Engineer: The target is the phosphocarrier protein HPr from Bacillota: MITFQYTVKSHMGLHARPASDLSAMARTFSSTITVYSRQRSANVRRIVELMEINVGRNEILLFEIEGSDEQQAADELRRYCERRL

The starting binder is a nanobody, numbered sequentially along its chain: EVQLLESGGGEVQPGGSLRLSCAASGFTFSTYFMSWYRQAPGKQREWVSVILPGGETKYAESVKGRFTISRDNAKNTLYLQMSSLRAEDTAVYYCTSEDDIDDYGVYRRVYWGQGTLVTVKP

The predicted pose of the binder on its target:
């Protein structure tokens, strides 16, 4: 299991484009990817769950990644967050 | 210049219906993610619905089955058909658009309208 945190820089937070991108990315990995913010969580594969956690700027995302490809998934997630969030 | 202008808000009784419109200009409407958000007084802005460029639609659980998002690409107009309205739906509703870009790190390619007020009163 790999965990990492990311502080959101985007004024829009986790809006429709990033949610769609993350969902598509998560579907390419076999690992289970869960994101937490405040007291809410979302399965990253599920765009509705991502949209509903209502993450805004300066809020912390905690990712939990568990599976056979967890290192690759974590690397790609971190890179995406740094580029787009 | 990208412009989004919402209309169709107003007062309605519980159980009533309204259709919101968002007139869009300044971009290629059919290729953008289009969304509705709302913000009630004293609350955080919340996502309501999205329509993807391919036409797939998604809804927040609180509105699923009551609201329908759609768009008319010939008129560059986004719609939100709202039915079975409740007091909790009272908010300023915002139309948003998100650029169809090649993932090159532009965090500010989301555009917002000025909002239209929906009030659900007895």
């Amino acid at each position: 299991m790999i965990t990492f945190q990311y502080t959101v820089k985007s004024h829009m937070g986790l809006h429709a484009r990033p949610a769609s991108d993350l969902s598509a990315m998560a579907r390419t990995f076999s690992s289970t990817i869960t994101v937490y913010s405040r007291q809410r969580s979302a399965n990253v594969r599920r765009i509705v769950e991502l949209m509903e956690i209502n993450v805004g700027r300066n809020e912390i995302l905690l990712f939990e990644i568990e599976g056979s490809d967890e290192q690759q998934a974590a690397d790609e997630l971190r890179r995406y967050c740094e580029r787009r969030l | 210049e990208v412009q989004l202008l919402e209309s169709g808000g107003g007062e309605v009784q519980p159980g009533g219906s309204l259709r919101l419109s968002c007139a869009a200009s300044g971009f290629t409407f059919s290729t953008y993610f289009m969304s509705w958000y709302r913000q009630a007084p004293g609350k955080q802005r919340e996502w309501v619905s999205v329509i993807l460029p391919g036409g797939e639609t998604k809804y927040a659980e609180s509105v699923k089955g009551r609201f329908t998002i759609s768009r008319d690409n010939a008129k560059n107009t986004l719609y939100l058909q709202m039915s079975s309205l409740r007091a909790e739906d009272t908010a300023v509703y915002y139309c948003t658009s998100e650029d169809d870009i090649d993932d090159y790190g532009v965090y500010r390619r989301v555009y917002w309208g000025q909002g239209t007020l929906v009030t659900v009163k007895p």

Where do they meet?

Analyst: The binder's CDR3 and its CDR1 residue F33 gather around target H15, A16 and R17, while its framework covers target V48, M51 and E52. However plausible, all the structures and binding effects here are computed, not measured.

Engineer: Label the binder's Y59->W mutant as a gain, a loss or neutral for binding.

Analyst: Neutral, as predicted. Either ring at this CDR2 position only grazes target V48 and E52, so the larger one seems to add little. The starting design remains the incumbent.

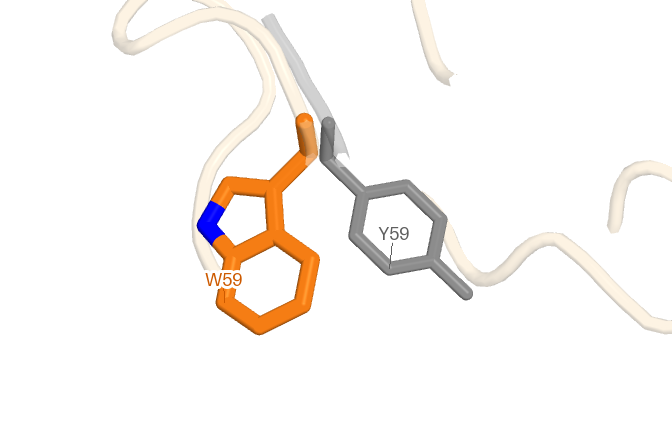
Y59->W is shown with the old side chain gray and the new one orange; target residues, blue elsewhere, are too distant to be drawn. The close-ups each come from a single predicted structure, whose polar contacts are dashed; the text counts only contacts that most of the models share.

Engineer: In your view, is V110->G a gain or a loss?

Analyst: Seemingly a gain in predicted binding, making it the incumbent. In CDR3, valine rests against target M12 and H15, whereas glycine only brushes M12. Losing contact doesn't explain a gain, though glycine's flexibility may let the loop settle differently.

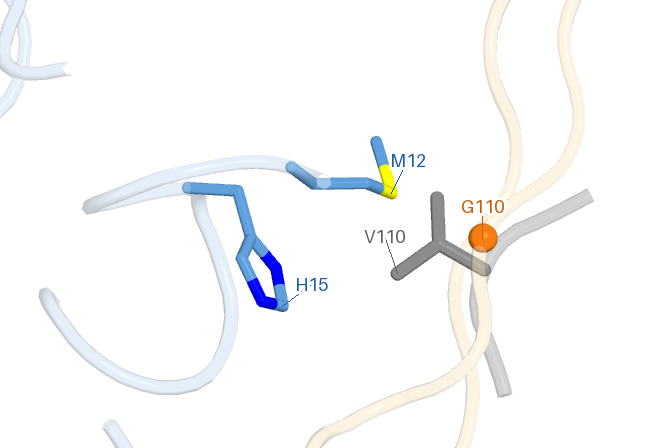
V110->G is shown with target M12 and H15.

Engineer: Is D100->E an improvement over the incumbent?

Analyst: No, it's a predicted step backward. Glutamate keeps the charge and adds a carbon, but both CDR3 acids hardly reach target R17, so the contacts leave the loss unexplained.

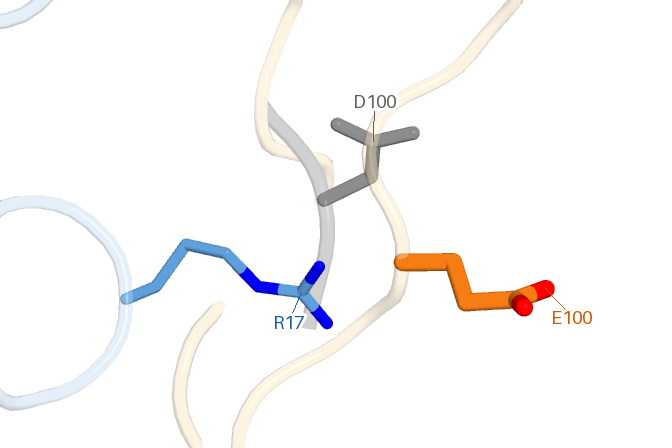
D100->E is shown with target R17.

Engineer: How would you label V50->L with V106->Y?

Analyst: A predicted loss, with no reliable placement on the target. In the incumbent, CDR2's V50 sits against target A16, and CDR3's V106 skims target R83. Both mutations add bulk, and either could be responsible.

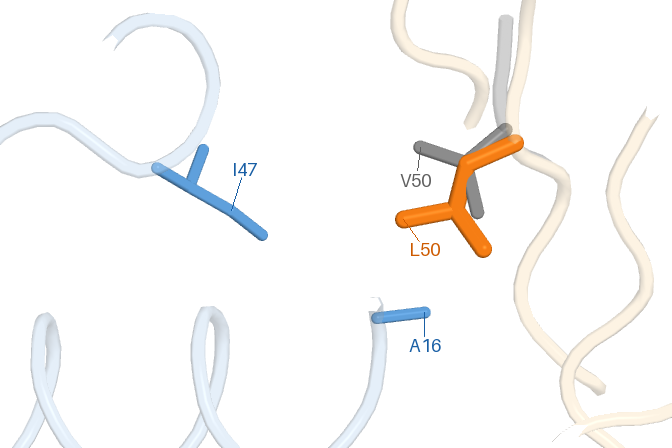
V50->L is shown with target A16 and I47.

Engineer: Do you read F33->L as a gain or a loss?

Analyst: A large loss, by the prediction. The CDR1 ring lies against target A16, R17 and S20, and with leucine no convincing complex emerges. That stretch of helix probably needs a broad, flat face that a branched side chain cannot supply.

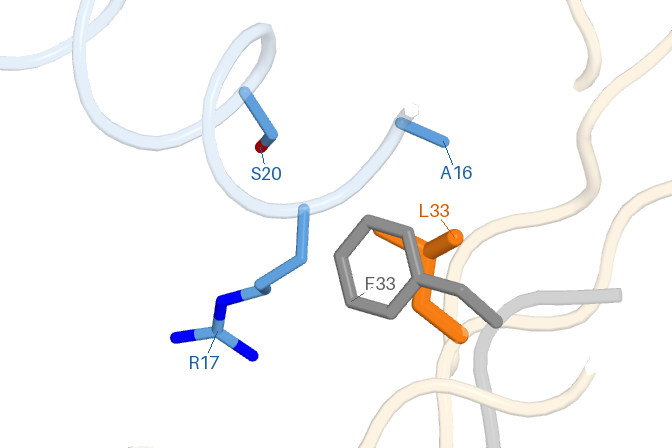
F33->L is shown with target A16, R17 and S20.

Engineer: Does L52->Q with D99->Q improve on the incumbent?

Analyst: No, modelled binding falls. Binder position 52, in CDR2, just grazes target S20 either way. In CDR3, D99 forms a salt bridge with target R17, which neutral glutamine scarcely contacts. Losing that charge pair is a likely cause, though neither mutation is tested alone.

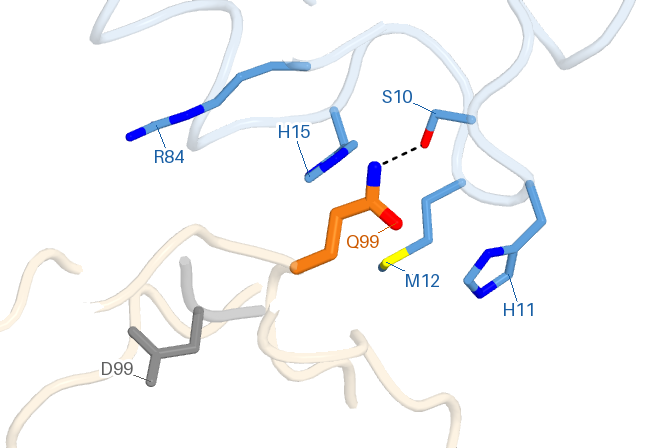
D99->Q is shown with target S10, H11, M12, H15 and R84, the old binder laid onto the new pose.

Engineer: Label R108->Y: gain, loss or neutral?

Analyst: A predicted gain, and it joins G110 in the incumbent. The CDR3 arginine forms a salt bridge with target D21 and hydrogen-bonds to target R17's backbone, but sits near R17's positive charge. Tyrosine hydrogen-bonds to D21 and nestles against target H15, R17, P18 and R84, while binder V106 gains a backbone hydrogen bond to R84. Less repulsion and broader packing plausibly both help.

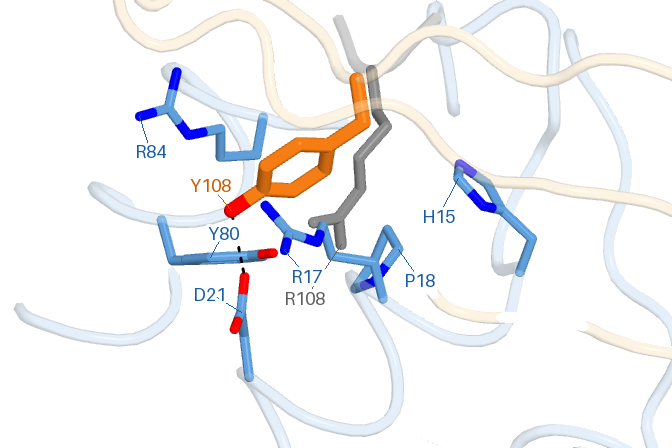
R108->Y is shown with target H15, R17, P18, D21, Y80 and R84.

Engineer: Would you call Y108->W a gain or a loss?

Analyst: Seemingly neither; the prediction is a wash. Tryptophan covers the same residues and hydrogen-bonds to target Y80 instead of D21. This patch appears to accept either polar aromatic, and the incumbent keeps tyrosine.

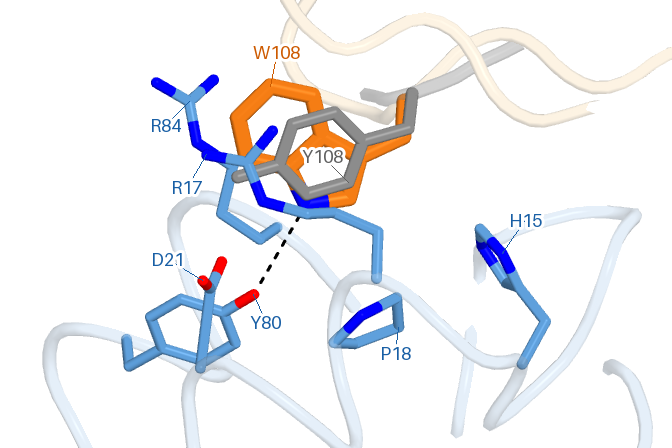
Y108->W is shown with target H15, R17, P18, D21, Y80 and R84.

Engineer: Is V50->K an improvement?

Analyst: No, it's predicted to be a long step backward. Valine gives CDR2 a compact, nonpolar contact with target A16, while the lysine mutant has no dependable docked arrangement. Burying a long, charged side chain there is probably costly.

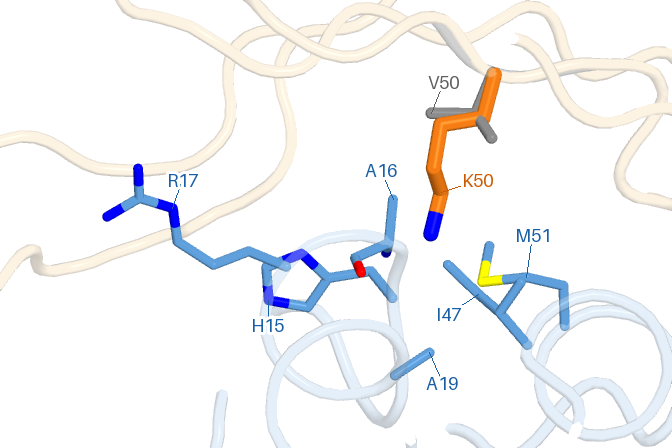
V50->K is laid onto the earlier design's pose, near target residues including A16, I47 and M51.

Engineer: What label does E98->R get?

Analyst: A large computed loss. E98, in CDR3, fits against target H15, A16 and R17, hydrogen-bonding to H15 and the backbone of the other two. Backbone NH groups at the start of a helix welcome a negative charge. Arginine is longer and positive, which may be why no credible complex results.

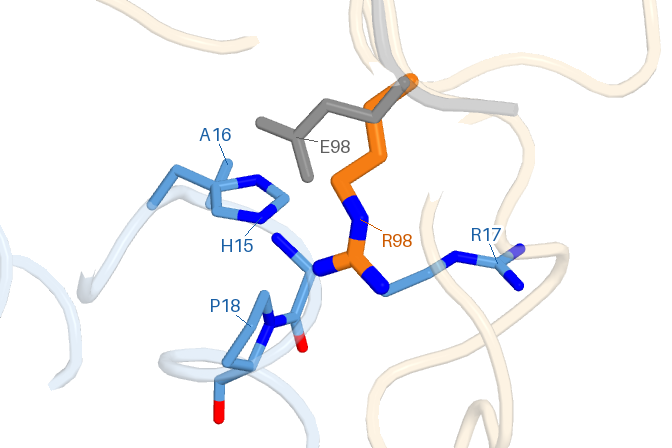
E98->R is laid onto the earlier design's pose, with target H15, A16, R17 and P18.

Engineer: Is V106->E with R109->V a gain or a loss, in your view?

Analyst: Neither, by the prediction, so the incumbent stands. V106's backbone hydrogen bond to target R84 gives way to glancing contact with target R83 and R84, with no salt bridge despite the opposite charges. Position 109, also in CDR3, only skims target M12 with either residue.

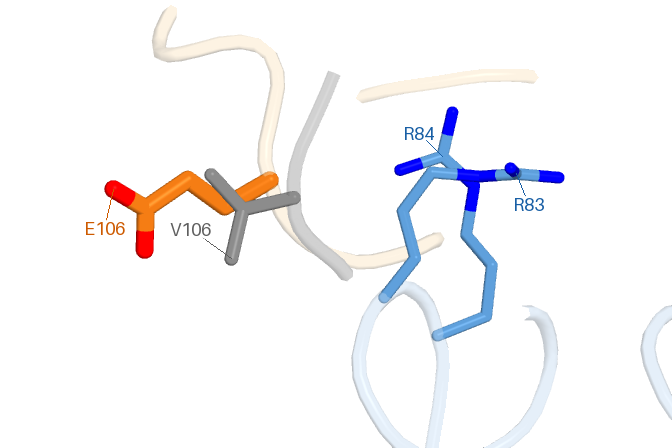
V106->E is shown with target R83 and R84.

Engineer: Does V50->I with Y107->I beat the incumbent?

Analyst: No, it's expected to bind less well. I50 keeps the contact with target A16. In CDR3, Y107 lies against target S10, R84 and L85, and isoleucine trades L85 for K9. A salt bridge that binder D100 makes to target R17 in the incumbent also disappears. The two mutations' effects can't be separated.

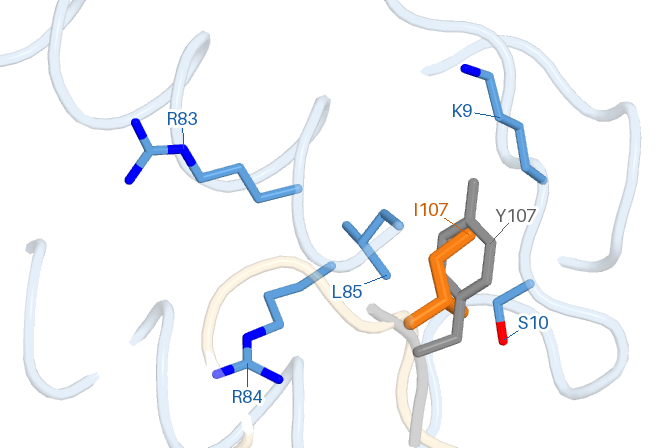
Y107->I is shown with target K9, S10, R83, R84 and L85.

Engineer: Label E98->N as gain, loss or neutral.

Analyst: A large predicted loss, with no trustworthy binding geometry. Asparagine can hydrogen-bond, but it is shorter and uncharged, so it probably cannot reproduce glutamate's hold on target H15 and the backbone of A16 and R17.

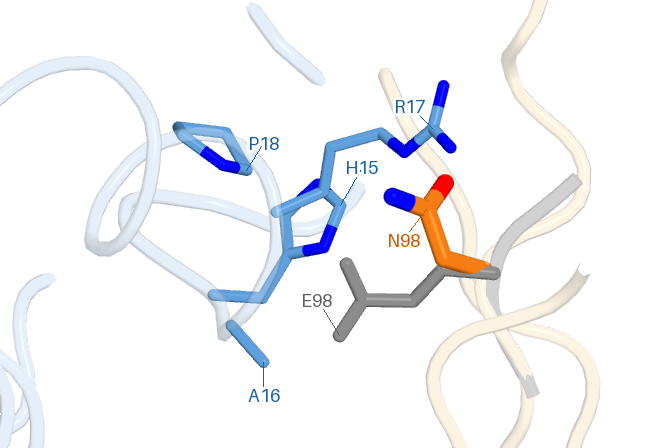
E98->N is laid onto the earlier design's pose, with target H15, A16, R17 and P18.

Engineer: Do you see F33->Y with V106->P as a gain or a loss?

Analyst: A gain in modelled binding, and both enter the incumbent. Y33 preserves the ring's contacts with target A16, R17 and S20. In place of valine's backbone bond to target R84, P106 presses against target K9, R84 and L85 and makes a backbone-to-backbone hydrogen bond with target H11.

Contacts shift across CDR3. Binder D99 and I101 gain backbone hydrogen bonds to target R17, and D102 gains one to R84, while binder Y107 leaves target S10, R84 and L85. Proline may favor a different loop shape, but neither mutation can be credited alone.

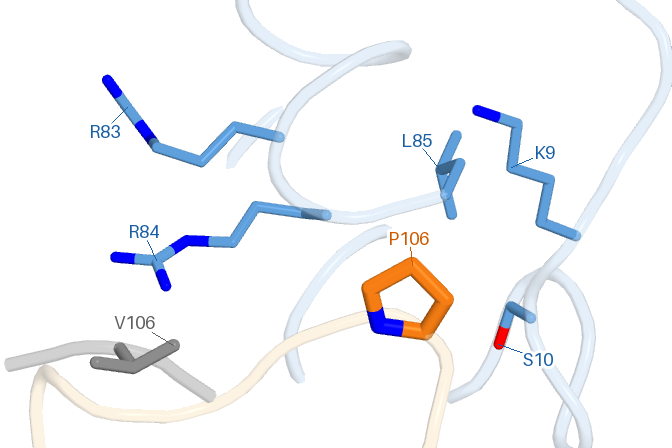
V106->P is shown with target K9, S10, R83, R84 and L85, the old binder laid onto the new pose.

Engineer: Is I101->L with Y104->V an improvement?

Analyst: No, a predicted step backward. In the incumbent's CDR3, Y104 now occupies the patch of target H15, R17, P18 and R84, hydrogen-bonding to D21, Y80 and, through its backbone, R84. Valine makes no lasting contact. L101 loses the backbone bond to target R17 and merely brushes R84. Binder P106 lets go of target K9, H11 and R84, although Y33 gains a hydrogen bond to target S20. Removing the ring is a plausible cause, but it isn't isolated.

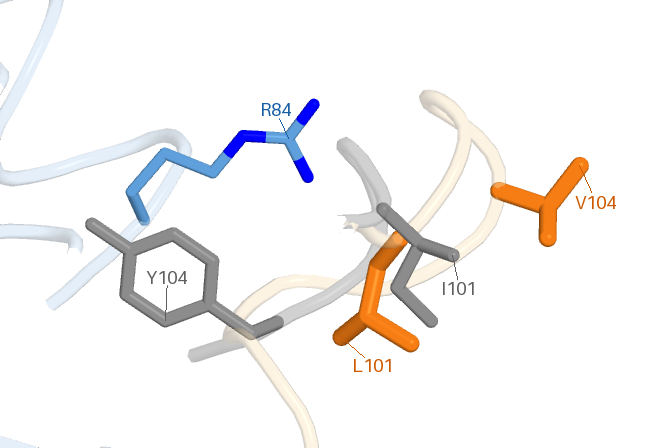
Y104->V and I101->L are shown with target R84, the old binder laid onto the new pose.

Engineer: And the label for E98->T?

Analyst: A large predicted loss. Glutamate retains its hydrogen bonds to target H15, A16 and R17 in the incumbent and also meets target M12. Threonine yields no well-defined complex, presumably lacking the reach and charge.

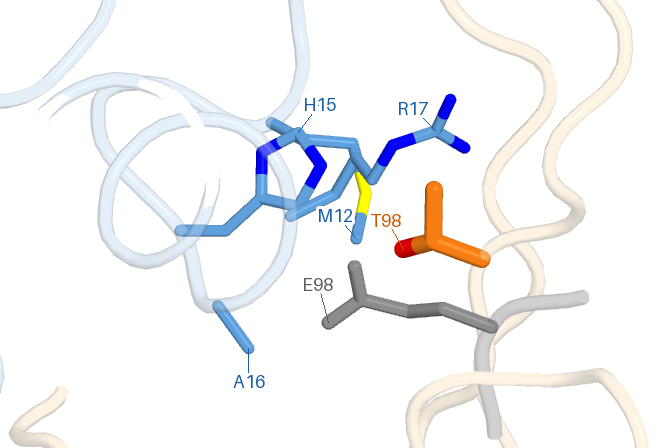
E98->T is shown with target M12, H15, A16 and R17.

Engineer: Which design is best overall?

Analyst: The one carrying F33->Y, V106->P, R108->Y and V110->G: EVQLLESGGGEVQPGGSLRLSCAASGFTFSTYYMSWYRQAPGKQREWVSVILPGGETKYAESVKGRFTISRDNAKNTLYLQMSSLRAEDTAVYYCTSEDDIDDYGPYYRGYWGQGTLVTVKP

Its predicted binding is far better than the starting design's, with moderate confidence in the interface.

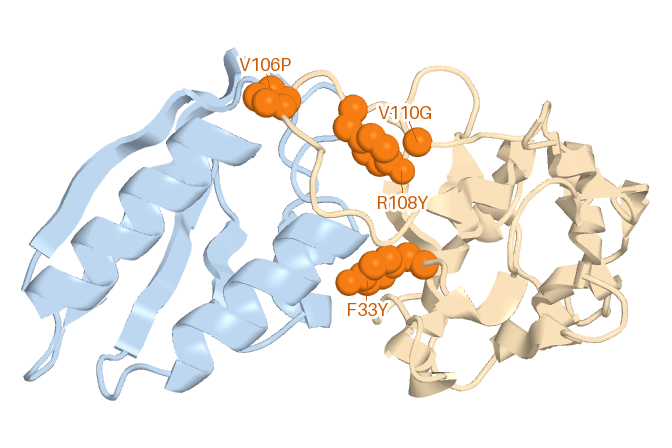
The final complex is shown with the target pale blue, the binder pale orange and side chains that differ from the start as orange spheres.

Engineer: What does this target want from a binder?

Analyst: Around target A16, the predictions favor glutamate at binder position 98, an aromatic ring at 33 and compact valine at 50. They also favor a hydrogen-bonding aromatic against target H15, R17, P18 and R84. Binder Y104 fills that role in the final design, where Y108 rests on target M12 and H15. Glycine at binder 110 is favored, as is P106 together with Y33, while framework W47 covers target V48, M51 and E52.

They argue against replacing binder E98, removing the ring at 33, or putting lysine at 50. Less directly, they discourage positive charge beside target R17, and giving up either salt bridges to it or the binder's Y104 ring.